The target is the N-terminal DNA-binding domain of an iron-dependent repressor from Oscillospiraceae. Its binding site is a largely helical surface, where hydrophobic side chains lie among charged ones.

Target sequence: MKQRRVTHLRYLMTIYELGQVMPEVGAAAVARTLNVSCPSVTRMLGVLMGKGLVVRERYGKIYLTDSGFLLARGFQEKVCTLQRLIPAMDLCLTQEELLETACLLAAALPQHVLEKAGK

The starting design is a 90-residue helical minibinder: MSEIQKELREKFRKLIREAREADDDEIDKIIVKLLAVFLMLLFLATGGSDESVDEFIEALDRLFKKFGGDDEEAKEEFKKMLKEIVKENQ

Co-folded model of the target and the binder:
């Protein structure tokens, strides 16, 4: 269903952000953050490993490859910029709606458009 | 000015609700409209200067060519709205 690029980027971003605040990132933490089941996370990790973006180590620890890290960091930067810009438009979005919208737009927008707005 | 801004905000909120309920076949069309409305709201938020208007029109045109190719009615509606915004900011 939602096996598209934005879903992959949200998983990568989640792994990236958890890795900044946790010494070890496991599937359970990813599942809680994204509000999905652990089996769903395991299936998506398989897809991301097949793309060379994620590695799973012993005891289920999750790491980003160099490629996964660059994608996650670039996507996260766009999402953060959009999370600042969208509320300024007075749209009365919930935090969940804001994150969902920011992710959809970040996956579609080139970085230079956001750089002009973010100055 | 505030009337077109109100229309854009309401359209943005409606599109967000549609995107949450859309399946994979519908979501791409909704994203194109979301991007168009977002870019218009962004243009308003950044002051809507003449220096940036051509770049903004080019971005809309590329967006519709890339993602919204068969929805010419929506494309023309958004271009008309943009021209009104530019006119009001002069």
């Amino acid at each position: 269903m939602k096996q598209r690029r934005v879903t992959h980027l949200r998983y990568l971003m989640t792994i990236y952000e958890l890795g900044q605040v946790m010494p070890e990132v496991g599937a359970a933490a990813v599942a809680r953050t994204l509000n999905v089941s652990c089996p769903s996370v395991t299936r998506m990790l398989g897809v991301l490993m097949g793309k060379g973006l994620v590695v799973r180590e012993r005891y289920g620890k999750i790491y980003l490859t160099d490629s996964g890290f660059l994608l996650a960091r670039g996507f996260q930067e766009k999402v953060c910029t959009l999370q600042r810009l969208i509320p300024a438009m007075d749209l009365c979005l919930t935090q969940e709606e804001l994150l969902e919208t920011a992710c959809l737009l970040a996956a579609a927008l080139p970085q230079h458009v956001l750089e002009k707005a973010g100055k | 000015m505030s009337e077109i801004q109100k229309e854009l905000r309401e359209k943005f909120r409606k599109l967000i609700r549609e995107a949450r309920e859309a399946d994979d076949d519908e979501i791409d069309k909704i994203i194109v409209k979301l991007l168009a409305v977002f870019l218009m709201l962004l243009f308003l938020a950044t002051g809507g200067s003449d220096e940036s208007v051509d770049e903004f029109i080019e971005a809309l045109d590329r967006l519709f060519k890339k993602f919204g190719g068969d929805d010419e009615e929506a494309k023309e509606e958004f271009k008309k709205m943009l021209k009104e915004i530019v006119k009001e900011n002069q």

Binder helix 1 lies against target D90, L91, L93, E97, E100 and T101. Helix 2 covers a hydrophobic patch that includes target M89, L105 and L109, and helix 3 reaches target K116. The structures are computed, and the effects on binding are estimates that no experiment has tested. Each candidate makes replacements in the best binder so far, called the reference.

What does R to F at position 9, in helix 1, do?

Result: It is predicted to destabilize the complex and is dropped. R9 forms a salt bridge with target D90 and rests against L91. Phenylalanine has no charge to offer, but the candidate cannot be placed reliably on the target, so the cause is uncertain.

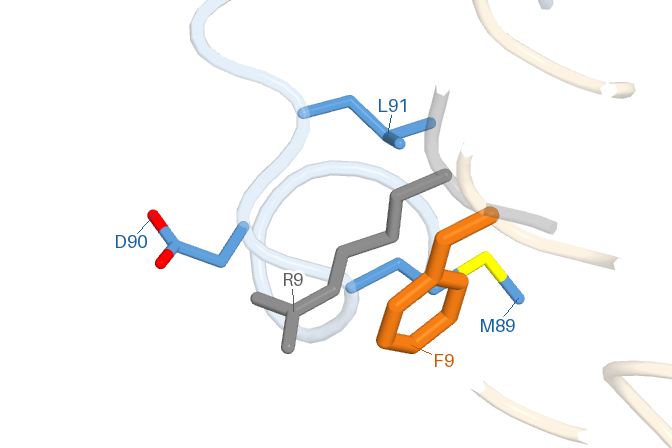
R to F at position 9 beside target M89, D90 and L91, with the old side chain gray, the new one orange and target residues blue. Throughout, dashed lines are the polar contacts of just the one model drawn; the description keeps to bonds found in a majority of the models.

What about combining F to L at position 12, R to K at 20, D to S at 24 and L to T at 41?

Result: The set is predicted to destabilize the complex, so the reference stays. Originally F12 touches target L91 and T101, R20 pairs with target E97 and E100, and L41 meets target M89; the binder's loop residue D24 has no steady partner. Shrinking two hydrophobic side chains may cost packing, though no dependable pose shows it.

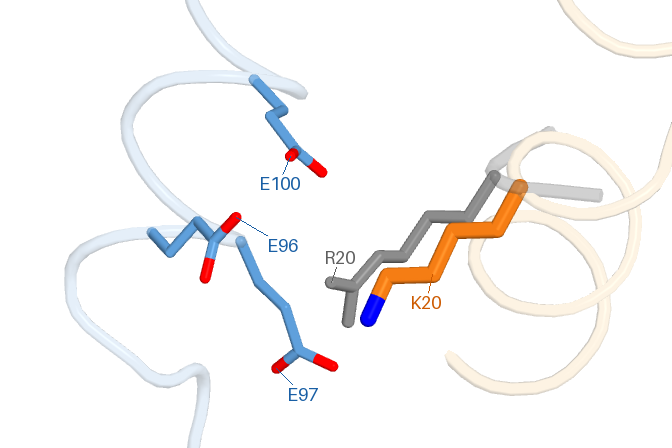
R to K at position 20, overlaid on the reference pose near target E96, E97 and E100.

How does L to I at position 35, in helix 2, fare?

Result: Predicted stability is about the same, and leucine stays. The two isomers are equal in size, and both contact target L105, A108 and L109.

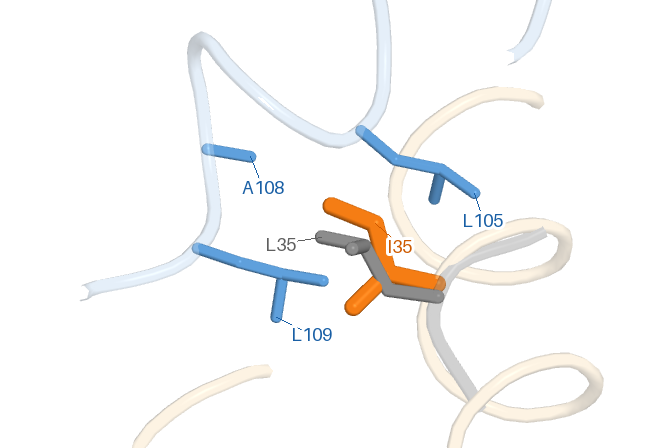
L to I at position 35 with target L105, A108 and L109.

And L to V at position 35?

Result: This replacement is predicted to stabilize the complex greatly and joins the reference. Valine keeps target L105 and L109 but loses A108, and binder R13 loses a hydrogen bond to the backbone of target L91. Those losses do not explain the gain. Since isoleucine is also branched near the backbone and made no difference, valine's smaller size may let the helix sit more comfortably.

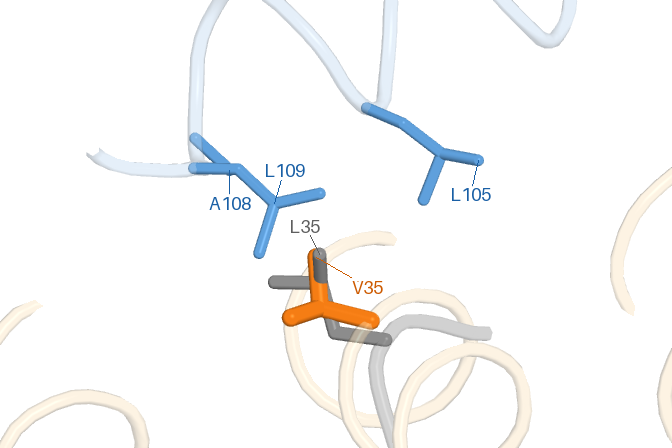
L to V at position 35 with target L105, A108 and L109.

What follows from A to R at position 19, in helix 1?

Result: A large stabilization is predicted, and R19 is carried forward. Alanine only grazes target L104. Arginine lies along target L104 and E100, forms a salt bridge with E100 and donates a hydrogen bond to Q3. Its long stem and charged tip seem suited to this mixed surface, although other contacts shift too, and binder R20 gives up its own bridge to target E100.

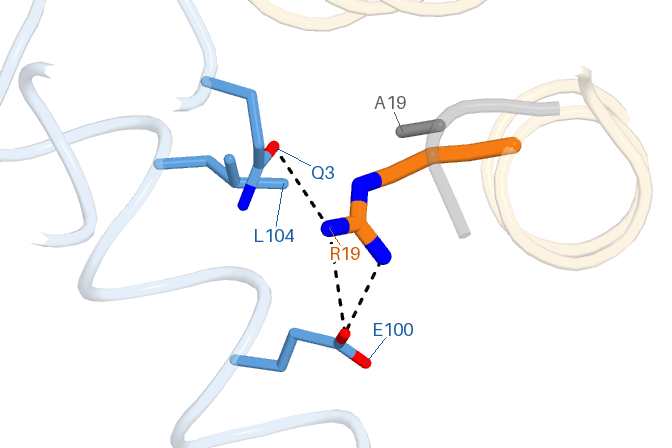
A to R at position 19 with target Q3, E100 and L104.

How does R to K at position 9 compare?

Result: The modeled complex is about as stable as before, so arginine remains. Here R9 has a salt bridge to target D90 and a hydrogen bond to the M89 backbone. Lysine, though also positive, makes neither and keeps only the contact with target L91.

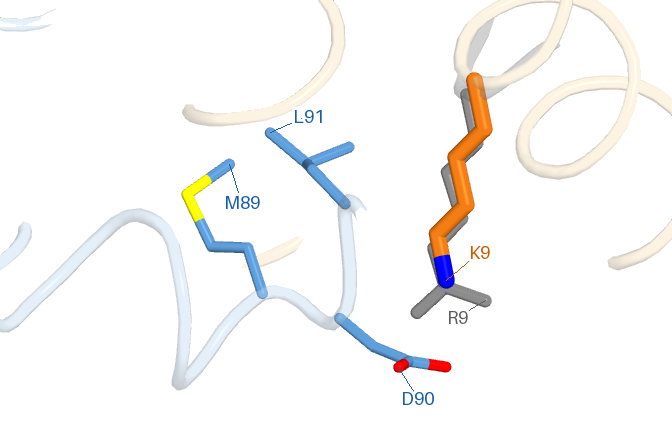
R to K at position 9 with target M89, D90 and L91.

What about R to I at position 9?

Result: Again no real change is predicted, and the reference holds. Isoleucine touches target L91 and gives up both polar bonds. They appear dispensable in this background, so the earlier trouble with phenylalanine may reflect its bulky ring more than lost charge.

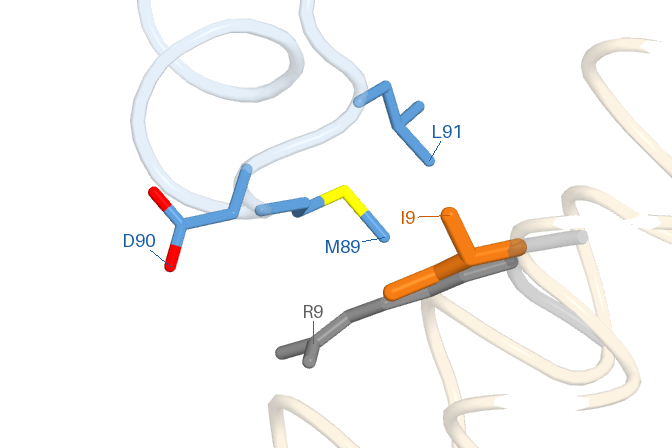
R to I at position 9 with target M89, D90 and L91.

What happens with E to Q at position 55, in helix 3?

Result: Glutamine is predicted to destabilize the complex and is not kept. E55 sits against target H112 and forms a salt bridge with K116, whereas Q55 hardly reaches that lysine. The side chains are similar in size, which suggests that the negative charge matters.

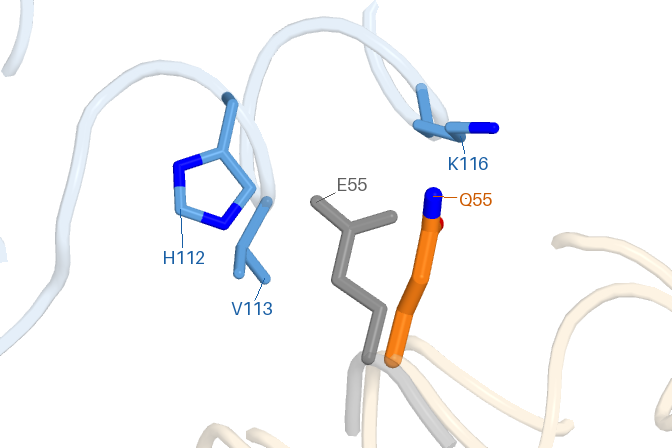
E to Q at position 55 with target H112, V113 and K116.

What does F to W at position 38, in helix 2, bring?

Result: Strong destabilization is predicted, so phenylalanine stays. F38 nestles among target L82, I86, M89, L105 and L109. Tryptophan touches all of these plus L85 and L114, while binder I16 loses target L93 and binder E55 loses target H112. The larger ring may disturb the fit elsewhere, despite having more neighbors.

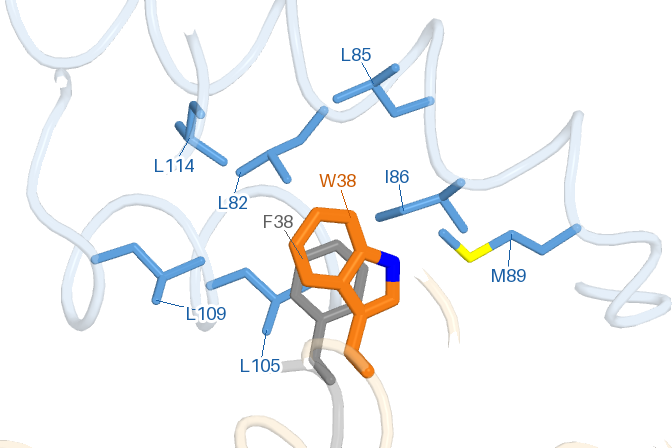
F to W at position 38 among target L82, L85, I86, M89, L105, L109 and L114.

How do R to I at position 13, R to K at 17, I to E at 31 and A to L at 59 work together?

Result: They are predicted to stabilize the complex, and all four enter the reference. In helix 1, I13 trades hydrogen bonds to the backbone of target D90 and L91 for hydrophobic contact with L93. K17 forms a salt bridge with target E97, where R17 had no steady partner.

In helix 2, E31 keeps target L104 and adds M1. In helix 3, L59 covers target P110 and V113, whereas alanine only brushed V113. Binder R19 loses its bridge to target E100 and its contact with L104. The gains apparently outweigh the losses, but no single replacement can take the credit.

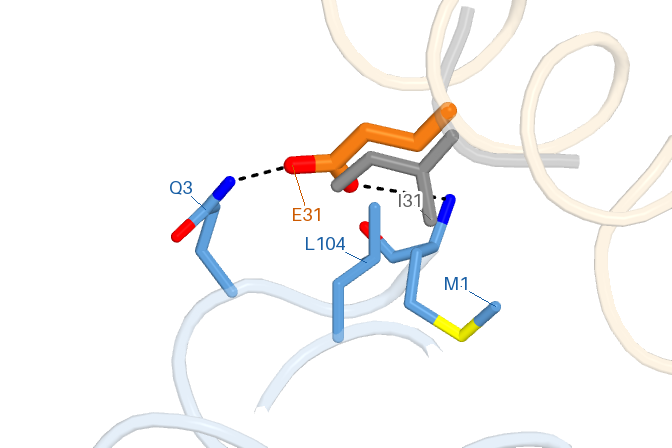
I to E at position 31 with target M1, Q3 and L104.

What comes of K to E at position 66, in helix 3?

Result: The charge reversal is predicted to be roughly neutral and is not adopted. K66 has no lasting target contact, and E66 only skims target R5, probably too loosely for the opposite charges to help.

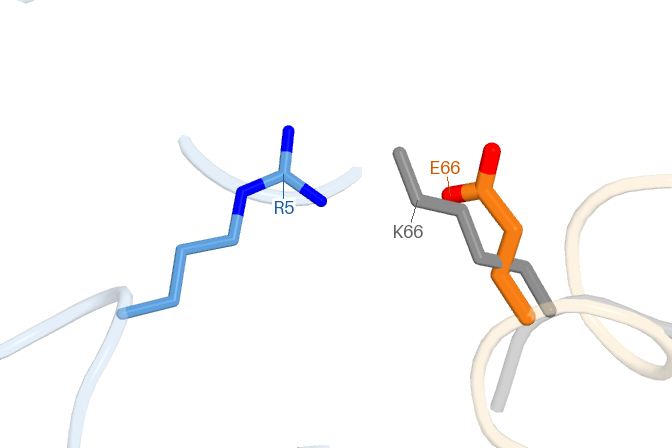
K to E at position 66 near target R5.

What about R to S at position 9, F to Y at 12, E to P at 31 and F to M at 38?

Result: This candidate is predicted to destabilize the complex severely and is discarded. In the reference, R9 pairs with target D90, F12 touches target L91 and T101, E31 meets target M1 and L104, and F38 occupies the hydrophobic patch. No reliable pose emerges for the candidate. Proline may disrupt helix 2, and altering both phenylalanines may spoil the packing, but these effects cannot be separated.

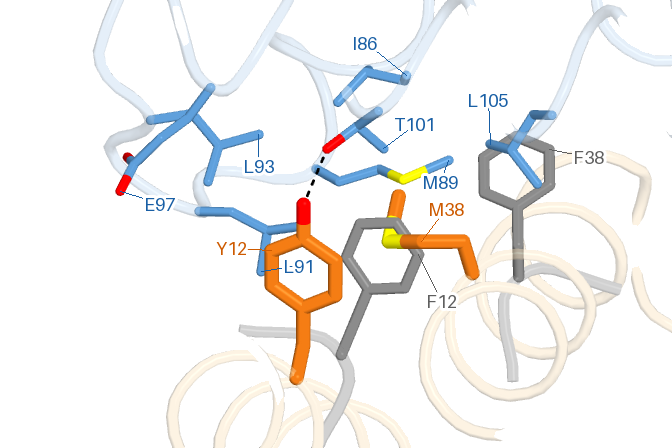
F to M at position 38 and F to Y at 12, with target I86, M89, L91, L93, E97, T101 and L105.

How does the binder respond to I to L at position 13, K to R at 17, R to Y at 20 and L to M at 41?

Result: Computed stability hardly moves, and the reference is retained. Position 13 shifts from target L93 to L91, and M41 adds target M89 while keeping L91. Positions 17 and 20 lose their salt bridges to target E96, E97 and E100. New hydrophobic contact may compensate, or those bridges may contribute little.

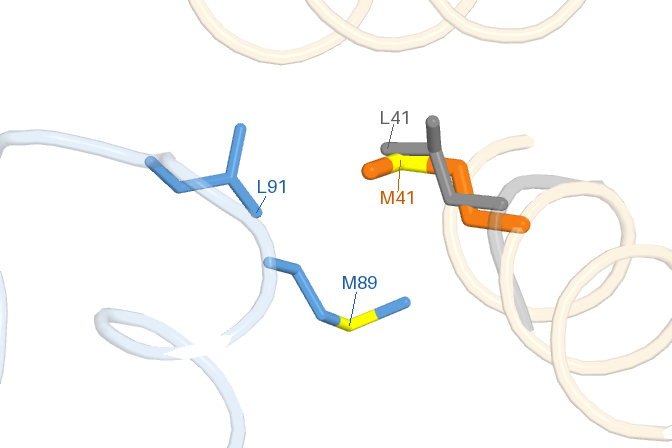
L to M at position 41 with target M89 and L91.

What is the effect of R to Y at position 9, R to M at 20, V to I at 32 and E to D at 55?

Result: Together they are predicted to destabilize the complex greatly, and none is kept. Y9 loses arginine's hold on target M89, D90 and L91 and only grazes P87. M20 lies against target E96, E97 and E100 without a charge to pair with them. Position 32 loses a faint contact with target M1, while D55 preserves the bridge to target K116. The helix 1 changes are plausible causes, though neither is isolated.

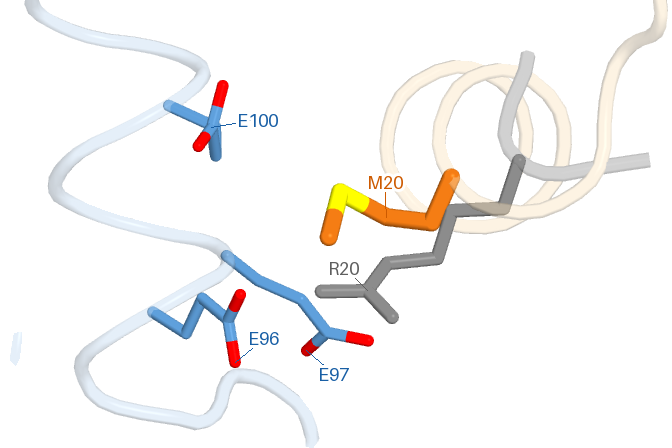
R to M at position 20 with target E96, E97 and E100.

And I to P at position 13, R to Q at 20, I to M at 27 and E to L at 31?

Result: Destabilization is predicted, leaving the reference in place. P13 loses target L93, and Q20 loses the bridges to target E96 and E100. M27 makes fuller contact with target Q3, while L31 keeps target L104 but not M1. Proline lacks the backbone hydrogen that a helix uses for bonding, which makes it one suspect among the four.

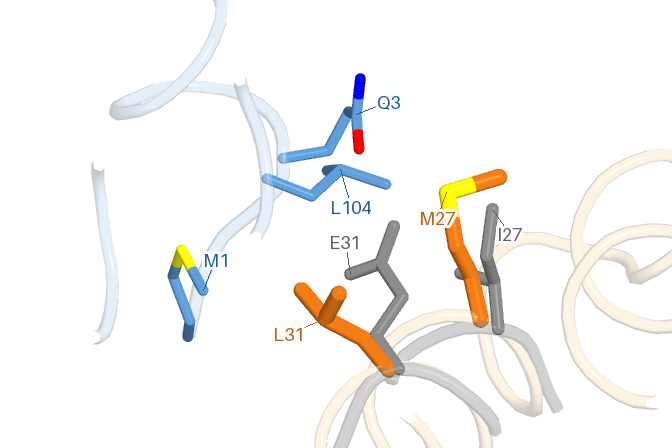
E to L at position 31 and I to M at 27, with target M1, Q3 and L104.

What does L to E at position 42, in helix 2, do?

Result: Glutamate is predicted to destabilize the complex sharply, so leucine remains. L42 rests on target V113 and A117, while E42 meets target M89 and A117. Placing a charge among these nonpolar neighbors likely strips it of water without supplying a partner. Binder K17 also loses its bridge to target E97.

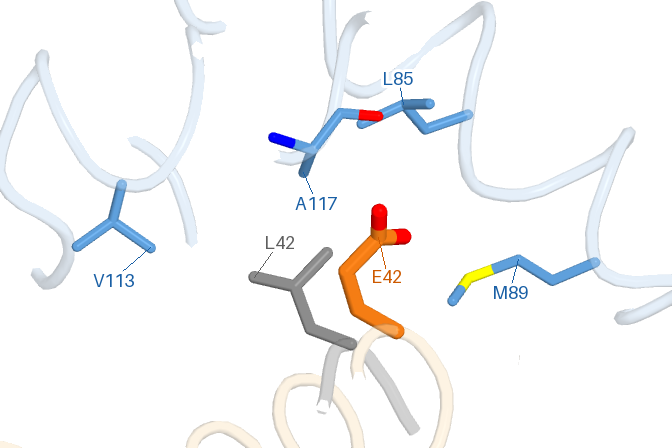
L to E at position 42 with target L85, M89, V113 and A117.

How does R to K at position 20 fare alone?

Result: It leaves predicted stability essentially unchanged and is not carried forward. Lysine pairs with target E97 in place of E96 and E100, suggesting that this acidic cluster can accommodate either positive side chain.

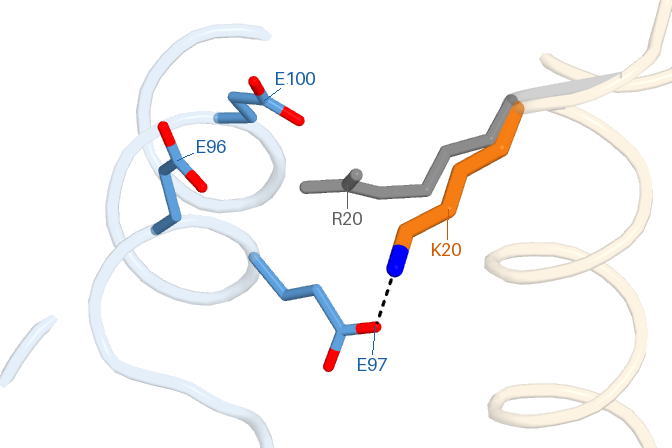
R to K at position 20 with target E96, E97 and E100.

What about L to F at position 82, in the binder's helix 4?

Result: Neither stabilization nor destabilization is predicted, and leucine stays. That fits a position where neither side chain has steady contact with the target.

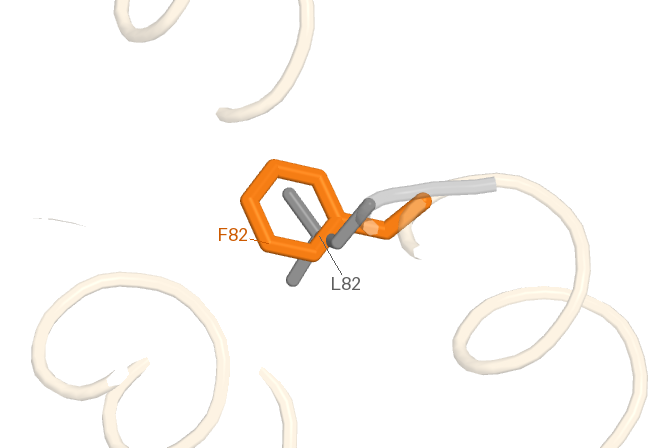
L to F at binder position 82, with no target residue close enough to draw.

What happens with I to F at position 13, L to I at 34, L to M at 42 and L to F at 59?

Result: The combination is predicted to destabilize the complex strongly and is set aside. F13 adds target L91 and C92 to L93, and I34 firms up a contact with target L104. M42 keeps target V113 and A117, while F59 keeps target P110 and swaps V113 for L109. Elsewhere, binder R9 loses its bridge to target D90 and its contact with L91. The two new rings may crowd the interface, but the contacts give no clear cause.

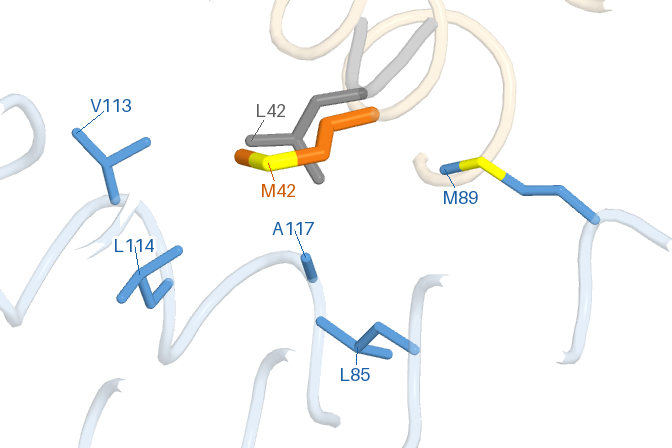
L to M at position 42 with target L85, M89, V113, L114 and A117.

The best design combines R to I at position 13, R to K at 17, A to R at 19, I to E at 31, L to V at 35 and A to L at 59. It is predicted to form a far more stable complex than the starting binder, with a confidently modeled interface.

Final sequence: MSEIQKELREKFIKLIKERREADDDEIDKIEVKLVAVFLMLLFLATGGSDESVDEFIELLDRLFKKFGGDDEEAKEEFKKMLKEIVKENQ

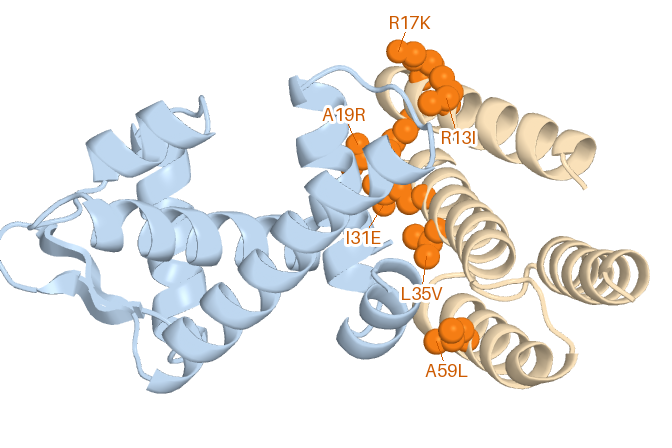
The final complex, with the target pale blue, the binder pale orange and side chains that differ from the start as orange spheres.

The predictions favor a carefully sized hydrophobic face on helix 2: a small valine at 35 against target L105, A108 and L109, phenylalanine at 38 near target M89, and leucine at 42 on target V113 and A117. Binder F12, I13 and I16 extend this face over target L91, L93 and T101, and L59 covers target P110, though I13 and L59 are supported only as a group with K17 and E31.

Around that face, the models favor arginine at 19 and an acidic residue at 55, opposite target K116. Positive side chains at 17 and 20 suit the target's glutamates but appear less critical, and position 9 accepts arginine, lysine or isoleucine. The replacements to avoid are tryptophan at 38, glutamate at 42, glutamine at 55 and phenylalanine at 9, along with, on less direct evidence, proline within the contacting helices.